Biochemist: A phenylalanine sits one residue from the end of our target, an ERCC4 domain-containing protein from Planctomycetota, and the binder is a nanobody, numbered sequentially along its chain.

The target sequence is: MKLSPTLIIDTREQAPFVFANLPSEPGTLDTGDYSVRGLEHLVAVERKSLDDLLACVGRERDRFKRELQRLRAYRFRLLIVEATAADLEQGAYPGGGEGARPLWRSKLTPAHVLGSLAAWTAQYTLPVWLGGTHDEAGRFAERFLYQAARTVAGEAEAVFG

The starting nanobody is: DVQLQASGGGSVQAGGSLRLSCVASQNLSSFILMGWYRQVPGSQRERVALIYKGLLMYAGSVEGRFTISRDNAKNSIYLQMNNLKPEDSAVYYCRAESSGDYWGQGTQVTVSS

Predicted starting complex, target first:
């Protein structure tokens, strides 16, 4: 059997990835920004720009922790951050173009940000990918979404041959 | 128990189209697997198009030509067959699985060159 998954982009996603290999369509997702058509109850990818991440570490932490709890219900889940480890460790966030903001405006340190990511990974069993640029993050998201669909398809082959 | 009624088969010339229908006696949401198989006399029944947990899958020989779909309100699944070839000639069976494994009675498709 051939697998041809269609990706779902949540209608609220303001900076959608451009997927090079798989088709996509808009949809309404309960959790996350991306999923796979037909597998919306199993697959959730959450995208965070660096600015969004800083808000989640700081003033929006309680709201974001509720979303992290919802993500635990998904068999295939991923947080993609649009930054490198170097970006986070240096406290310089140039990836937002002219909108880049130094950490001092948020009163956060690299230690707070990296510590929060480590804590969320451990406490919510949440894979986190530091995806670099928006385009680099999008390529990884596409690969992850495909592998989630491929895993489900492999179950069908094993059970219903 | 669950009954599946297949229809829509017939004779067409190569390049033509047919749409198969399969009506289930219960709500489609109760099935984890739904789909279409086909069989030529003397051969094993082969998978054509499946819906598994919402994921659509096609045999390589029909990808791009056939489209599986469903209508939950009518308890029906469909197979739209375009650009038909003589090698698509077979009896087409719908299948659904939940706690049991259920098959329709089949509908003949004959494609002449």
């Amino acid at each position: 059997m051939k697998l041809s998954p269609t990706l779902i982009i949540d209608t609220r996603e303001q900076a959608p990835f451009v997927f090079a290999n798989l088709p996509s369509e808009p949809g309404t997702l309960d959790t996350g920004d991306y999923s796979v058509r037909g597998l919306e109850h199993l697959v959730a990818v959450e995208r965070k720009s660096l600015d969004d991440l800083l808000a989640c570490v700081g003033r929006e932490r309680d709201r974001f922790k509720r979303e992290l709890q919802r993500l635990r219900a998904y068999r295939f889940r991923l947080l993609i951050v649009e930054a490198t480890a170097a970006d986070l460790e240096q406290g310089a966030y140039p990836g937002g173009g002219e909108g880049a903001r130094p950490l001092w405006r948020s009163k956060l340190t690299p230690a707070h940000v990296l510590g929060s990511l480590a804590a969320w990974t451990a406490q919510y069993t949440l894979p986190v990918w530091l995806g670099g640029t928006h385009d680099e993050a999008g390529r990884f998201a596409e690969r992850f979404l495909y592998q989630a669909a491929r895993t489900v398809a492999g179950e069908a082959e094993a059970v219903f041959g | 128990d669950v009954q599946l009624q297949a229809s829509g088969g017939g004779s067409v010339q190569a390049g033509g189209s047919l749409r198969l229908s399969c009506v289930a006696s219960q709500n489609l949401s109760s099935f984890i697997l739904m789909g279409w198989y086909r069989q030529v006399p003397g051969s094993q029944r082969e998978r054509v198009a499946l819906i598994y947990k919402g994921l659509l899958m096609y045999a390589g020989s029909v990808e791009g030509r056939f489209t599986i779909s469903r209508d939950n309100a009518k308890n029906s699944i469909y197979l739209q067959m375009n650009n038909l070839k003589p090698e698509d000639s077979a009896v087409y069976y719908c299948r659904a699985e939940s706690s049991g494994d259920y098959w329709g009675q089949g509908t003949q498709v004959t494609v002449s060159s």

Structural biologist: That is Phe160, just past a helix carrying the target's Val152, Glu155 and Ala156. The nanobody's CDR2 lies along this helix and reaches the target's N-terminus. Every structure and binding effect here comes from a prediction model's assessment of the interface, not from measurement.

Biochemist: Take Y52K in CDR2. The binder's Tyr52 lies against the target's Val152, Glu155, Ala156 and Phe160.

Structural biologist: This mutant is predicted to bind far more weakly, and the model cannot place it reliably. Perhaps the starting design needs the ring's broad contact with the helix, but without a trustworthy structure that is a guess.

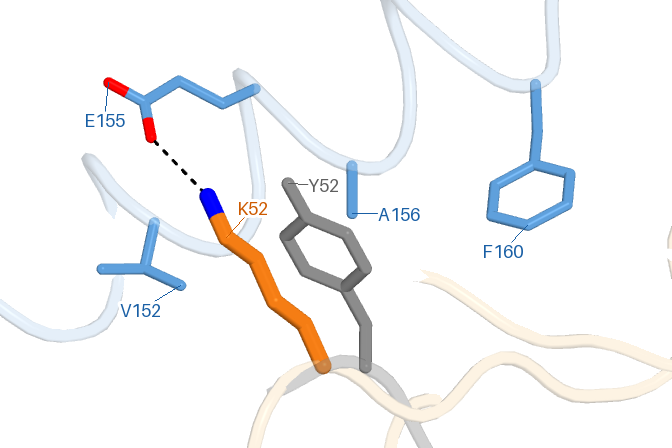
Y52K beside the target's Val152, Glu155, Ala156 and Phe160, with the old side chain gray, the new one orange and target residues blue. These views use one predicted model apiece and draw its polar contacts as dashes; some don't hold up in repeat predictions, and the text doesn't count them.

Biochemist: What about Y58W? Tyr58, also in CDR2, makes a backbone-to-backbone hydrogen bond with the target's Lys2.

Structural biologist: Predicted binding is essentially unchanged, so the substitution is not kept. The hydrogen bond survives and the larger ring covers the target's Lys2, Leu3 and Ser4. However, the binder's framework Arg47 loses its salt bridge to the target's Glu157, which may offset the gain.

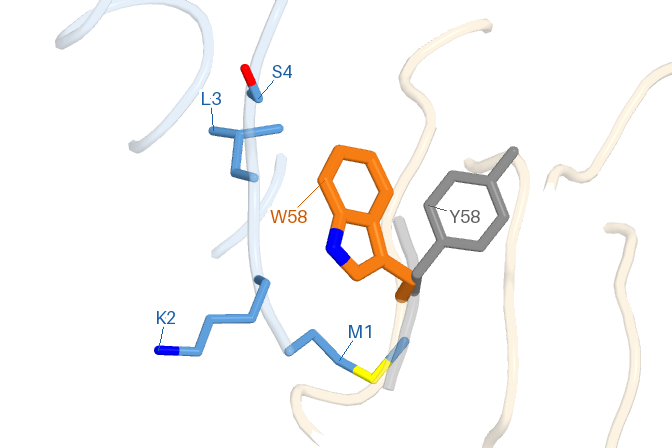
Y58W with the target's Met1, Lys2, Leu3 and Ser4.

Biochemist: And M57R next door, where the methionine contacts the target's Met1, Ala153 and Ala156?

Structural biologist: It is computed to be strongly unfavorable, with no dependable binding arrangement. Those partners are all nonpolar, so a charged guanidinium would probably be buried with nothing to compensate it.

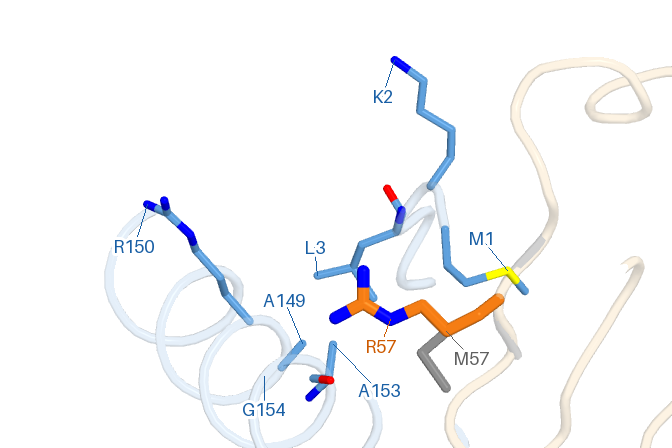
M57R, overlaid on the earlier design's pose, near the target's Met1, Leu3, Ala149 and Ala153.

Biochemist: In CDR3, Arg95 hydrogen-bonds to the backbone of the target's Phe160. How does R95Y fare?

Structural biologist: It is a poorer predicted binder. Tyrosine loses that bond and only grazes the target's Gly161. The binder's Arg47 and Leu50 settle against Phe160, but Arg47 lets go of Gly161 and Tyr52 leaves Phe160. Arginine seems better suited to the exposed backbone at this chain end.

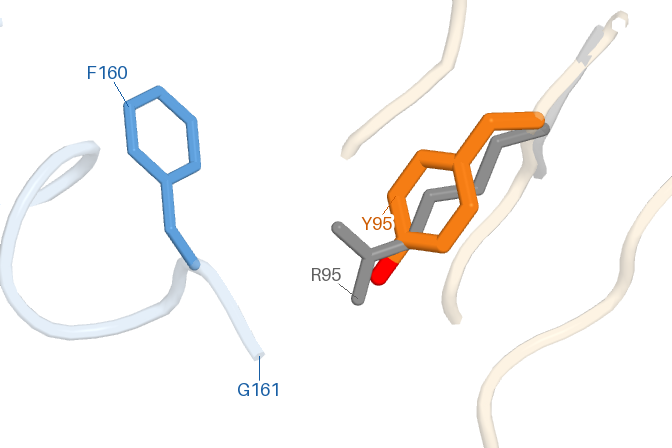
R95Y with the target's Phe160 and Gly161.

Biochemist: Back in CDR2, consider L55V. Leu55 nestles among the target's Leu3, Leu39, Ala149, Val152 and Ala153.

Structural biologist: That is predicted to impair binding severely, and no convincing complex emerges. Valine is also hydrophobic, but it is shorter and branches next to the backbone, so it likely cannot fill this pocket.

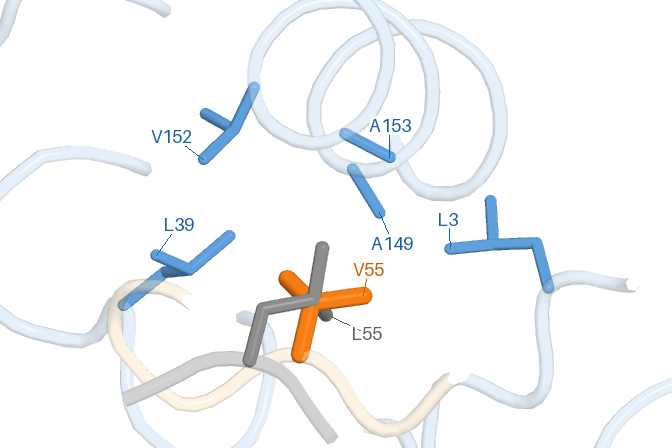
L55V among the target's Leu3, Leu39, Ala149, Val152 and Ala153.

Biochemist: What does R95W do to the arginine that bonds to the target's Phe160 backbone?

Structural biologist: The mutant is predicted to bind more weakly. Tryptophan does lie against Phe160, but the hydrogen bond goes, and again the binder's Arg47 releases Gly161 and Tyr52 leaves Phe160. Aromatic contact apparently does not repay those losses.

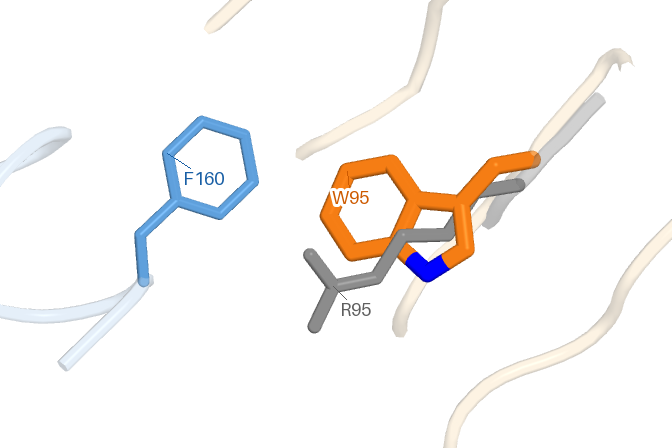
R95W beside the target's Phe160.

Biochemist: How about G54H? This CDR2 glycine only brushes the target's Arg37 and Gly38.

Structural biologist: A much poorer predicted binder results, and its placement is uncertain. There may be no room for a side chain so near the target's loop, or CDR2 may need a backbone shape that glycine adopts most easily.

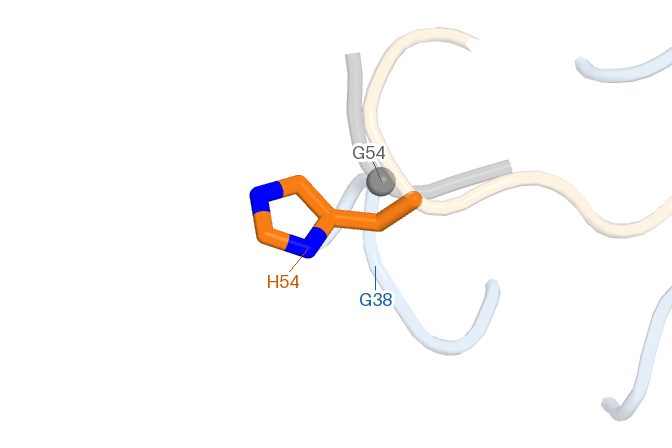
G54H next to the target's Gly38.

Biochemist: Now L56T together with Y58W. The binder's Leu56 has no consistent target contact, and Tyr58 has its backbone bond to Lys2.

Structural biologist: The pair is predicted to improve binding and becomes the running best. Trp58 keeps the bond and covers the target's Lys2, Leu3 and Ser4, while Thr56 just skims Leu3. The binder's Tyr37 gains contact with Gly161, though Arg47 loses its bonds to Glu157 and Gly161. Since Y58W alone was neutral, the gain needs Thr56, by itself or in combination. Threonine may suit the local strand shape, but its contacts explain little.

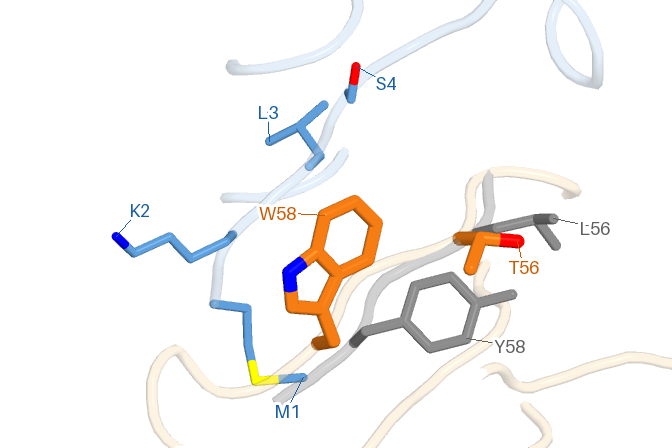
L56T and Y58W, with the target's Met1, Lys2, Leu3 and Ser4.

Biochemist: On that background, what of E97H? Glu97 in CDR3 rests against the target's Phe160.

Structural biologist: It makes no appreciable difference to predicted binding and is not retained. Histidine touches both Val159 and Phe160. Elsewhere, the binder's Leu33 and Leu50 gain contacts around the target's tail while Tyr37, Arg47 and Tyr52 lose some, which looks like an even exchange.

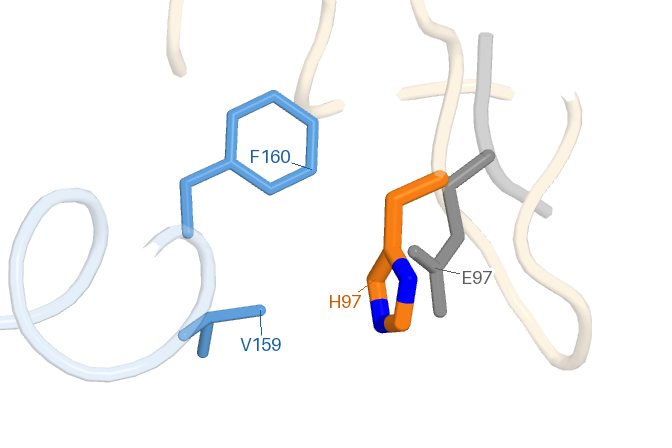
E97H with the target's Val159 and Phe160.

Biochemist: Then L55M with T56M, where Leu55 fills the target's hydrophobic pocket and Thr56 lightly touches its Leu3?

Structural biologist: Together they are computed to be highly unfavorable. Met55 still reaches the target's Leu3, Leu39 and Ala149 but loses Val152 and Ala153, and Met56 hardly meets Leu3. A poorer pocket fit would agree with the valine result, although the two substitutions cannot be separated here.

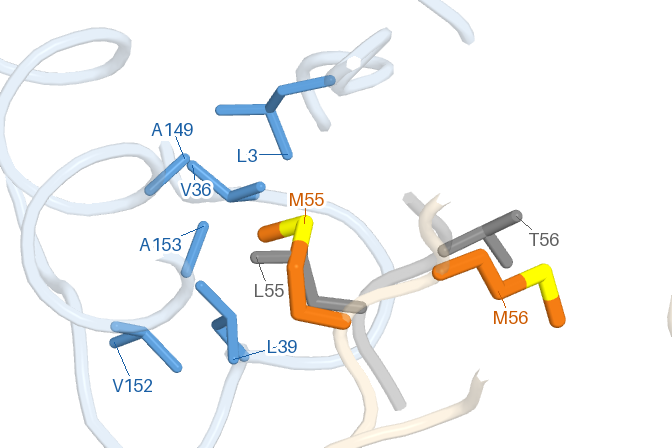
L55M and T56M, with the target's Leu3, Leu39, Ala149, Val152 and Ala153.

Biochemist: And Y52N? The tyrosine still spans the target's Val152, Glu155, Ala156 and Phe160.

Structural biologist: This substitution is predicted to impair binding. Asparagine hydrogen-bonds to the Val152 backbone and contacts Val152 and Ala156, but no longer engages Glu155 or Phe160. It is probably too short to cover this stretch, and the new bond does not make up for that.

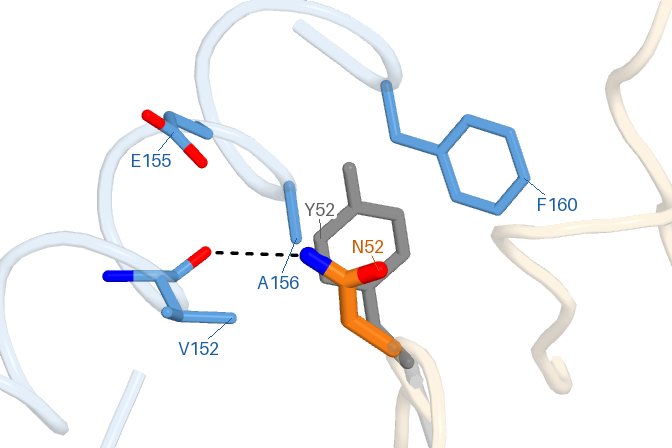
Y52N with the target's Val152, Glu155, Ala156 and Phe160.

Biochemist: What happens with K53Y? This CDR2 lysine starts out in a salt bridge with the target's Glu155, but in the running best it only grazes Gly38, Leu39 and Glu155.

Structural biologist: The mutant is predicted to bind more tightly and takes over as the running best. Tyr53 lies against the target's Leu39, His41 and Leu42, so a loosely engaged charge gives way to a ring on a largely nonpolar patch, which plausibly explains the gain. The binder's Leu33 and Leu50 also pick up contacts near the tail, while Tyr52 leaves Phe160 and Tyr37 and Arg47 leave Gly161.

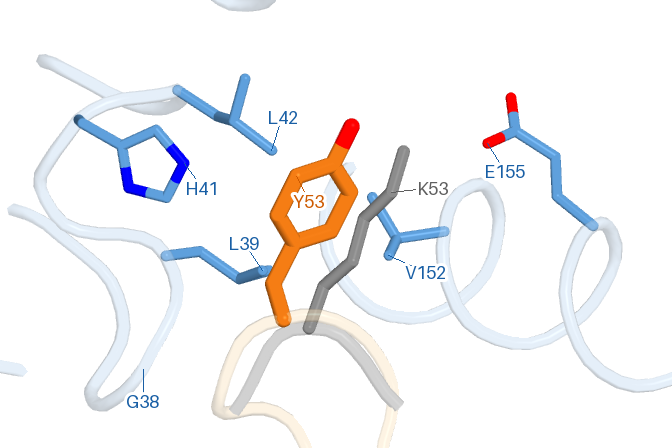
K53Y with the target's Gly38, Leu39, His41, Leu42 and Glu155.

Biochemist: Suppose Y53S comes with R95S. Tyr53 covers that patch, and Arg95 now leans on the target's Phe160.

Structural biologist: That mutant is predicted to bind much more weakly. Ser53 hydrogen-bonds to the target's Gly38 backbone but leaves the leucines uncovered. Ser95 scarcely reaches Phe160, and the binder's Glu97 loses Val159 and Phe160. Shrinking both side chains likely strips away too much contact, though neither can be blamed alone.

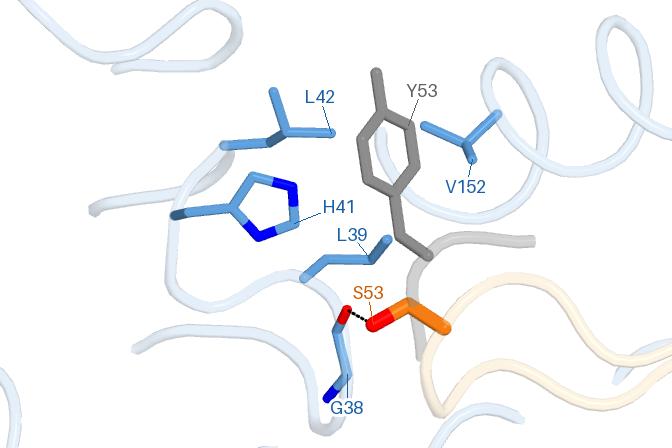
Y53S with the target's Gly38, Leu39, His41, Leu42 and Val152.

Biochemist: E97K reverses a charge. In the running best, Glu97 touches the target's Val159 and Phe160.

Structural biologist: The change is computed to be about neutral and is left out. Lysine touches the same residues, suggesting that charge matters little at this spot.

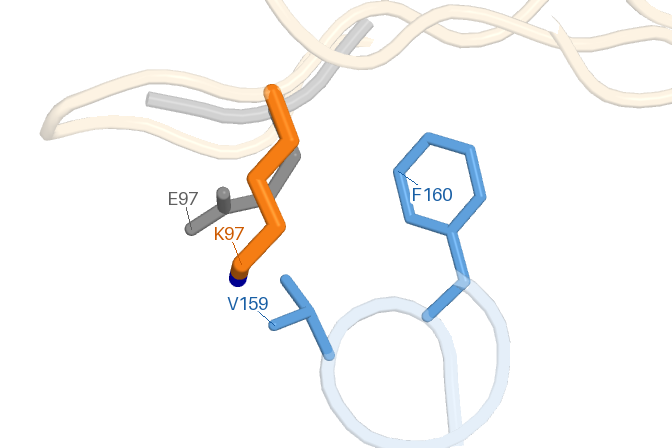
E97K beside the target's Val159 and Phe160.

Biochemist: What about A59Y, at a CDR2 alanine in faint contact with the target's Met1 and Lys2?

Structural biologist: It is computed to be unfavorable. Tyr59 contacts Met1 and hydrogen-bonds to Glu157, and the binder's Arg47 regains its bonds to Glu157 and Gly161. Yet Trp58 loses its side-chain contact with Lys2, Arg47 leaves Met1, and the binder's Tyr37 loses a hydrogen bond to the Phe160 backbone. The ring may displace its neighbors, costing more than it adds.

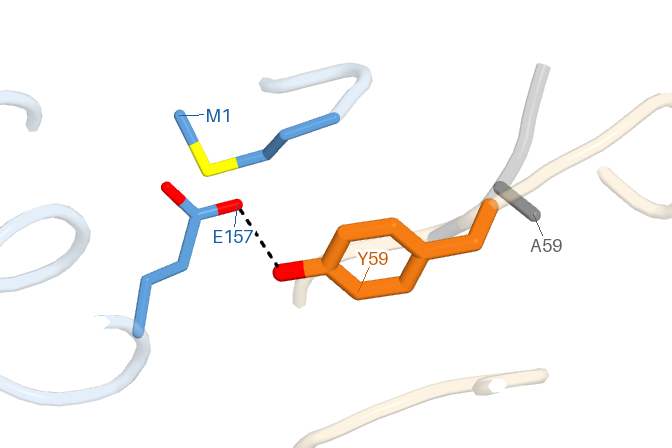
A59Y with the target's Met1 and Glu157.

Biochemist: And E97W, replacing the glutamate against the target's Val159 and Phe160?

Structural biologist: Predicted binding stays about level, so Glu97 remains. Even tryptophan finds only the same partners. With histidine and lysine also neutral, this looks like a tolerant position at the interface's edge.

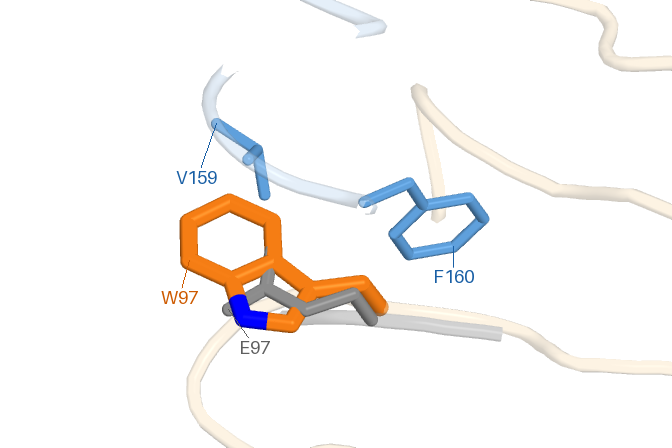
E97W beside the target's Val159 and Phe160.

Biochemist: Consider Y52K on the running best, where Tyr52 contacts the target's Val152, Glu155 and Ala156.

Structural biologist: Here it gives a better predicted binder, which becomes the running best. The lysine's hydrocarbon stem lies along Val152 and Ala156, and its amine forms a salt bridge with Glu155. The binder's Tyr53 also gains Val152, and Arg47 regains Gly161.

The same substitution was very damaging in the starting design, so context matters. There, the binder's Lys53 already paired with Glu155, and a second lysine may have competed with it. Now Glu155 is available, and Tyr52 has already left Phe160. That is an inference, since positions 56 and 58 differ too.

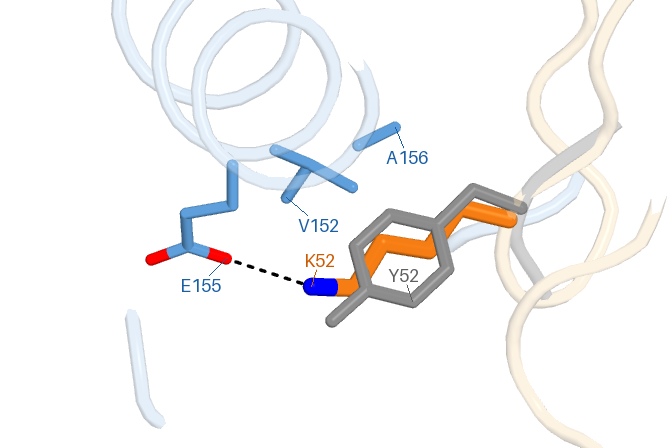
Y52K with the target's Val152, Glu155 and Ala156.

Biochemist: What about K52Y with W58Y? Lys52 holds that salt bridge, and Trp58 covers the target's Lys2, Leu3 and Ser4.

Structural biologist: The pair is predicted to impair binding greatly. Tyr52 keeps the helix contacts but offers Glu155 a hydrogen bond instead of a charge, and Tyr58 retains only the backbone bond to Lys2. The binder's Arg47 loses backbone bonds to the target's Glu157 and Phe160, though Arg95 gains one to Phe160. The drop exceeds what Y52K gained, suggesting that Trp58 also matters in this background.

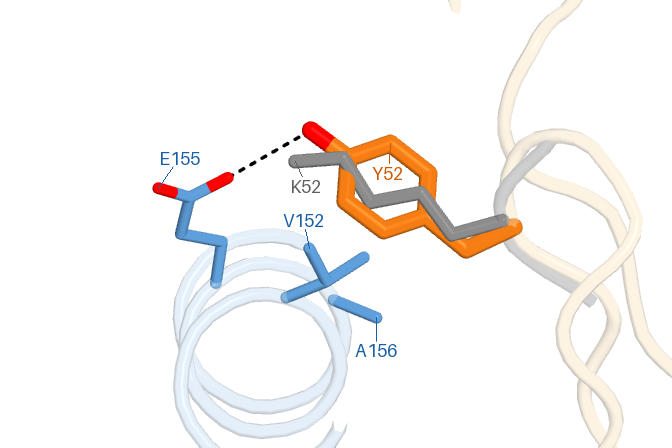
K52Y with the target's Val152, Glu155 and Ala156.

Biochemist: Which design comes out best overall?

Structural biologist: The one carrying Y52K, K53Y, L56T and Y58W, all in CDR2. It is predicted to bind far more tightly than the start, with a confidently modelled interface.

Its sequence is: DVQLQASGGGSVQAGGSLRLSCVASQNLSSFILMGWYRQVPGSQRERVALIKYGLTMWAGSVEGRFTISRDNAKNSIYLQMNNLKPEDSAVYYCRAESSGDYWGQGTQVTVSS

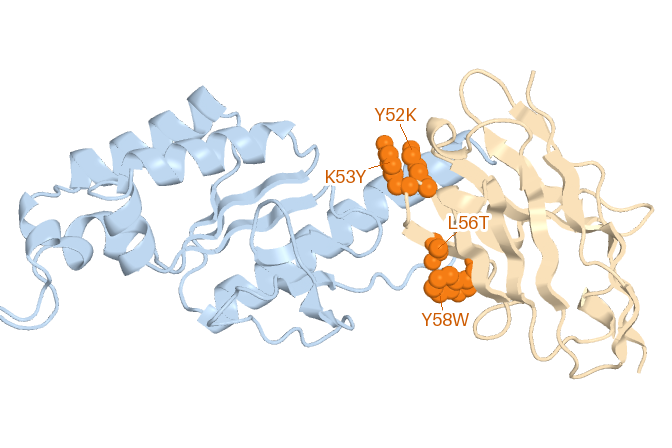
The final complex, with the target pale blue, the binder pale orange and side chains that differ from the start as orange spheres.

Biochemist: So what does this target want from a binder?

Structural biologist: The predictions favor a closely fitted CDR2: leucine at 55 in the pocket between the target's Leu3, Leu39 and helix, nonpolar methionine at 57 over Met1, Ala153 and Ala156, and glycine at 54, bonded backbone to backbone with Gly38. They favor tyrosine at 53 on the target's Leu39 and Leu42 and, in that setting, lysine at 52 for Glu155. Tryptophan at 58, accompanied by threonine at 56, covers the target's N-terminus. The binder's Leu33, Tyr37, Arg47, Leu50 and Arg95 surround Phe160, while position 97 accepts varied side chains.

They disfavor valine at 55, a positive charge at 57, bulk at 54 or 59, and aromatic replacements for Arg95. At 52, they disfavor short asparagine, and lysine too in the starting design, where 53 is also lysine. New hydrogen bonds bring no predicted gain in the mutants that give up existing packing to make them.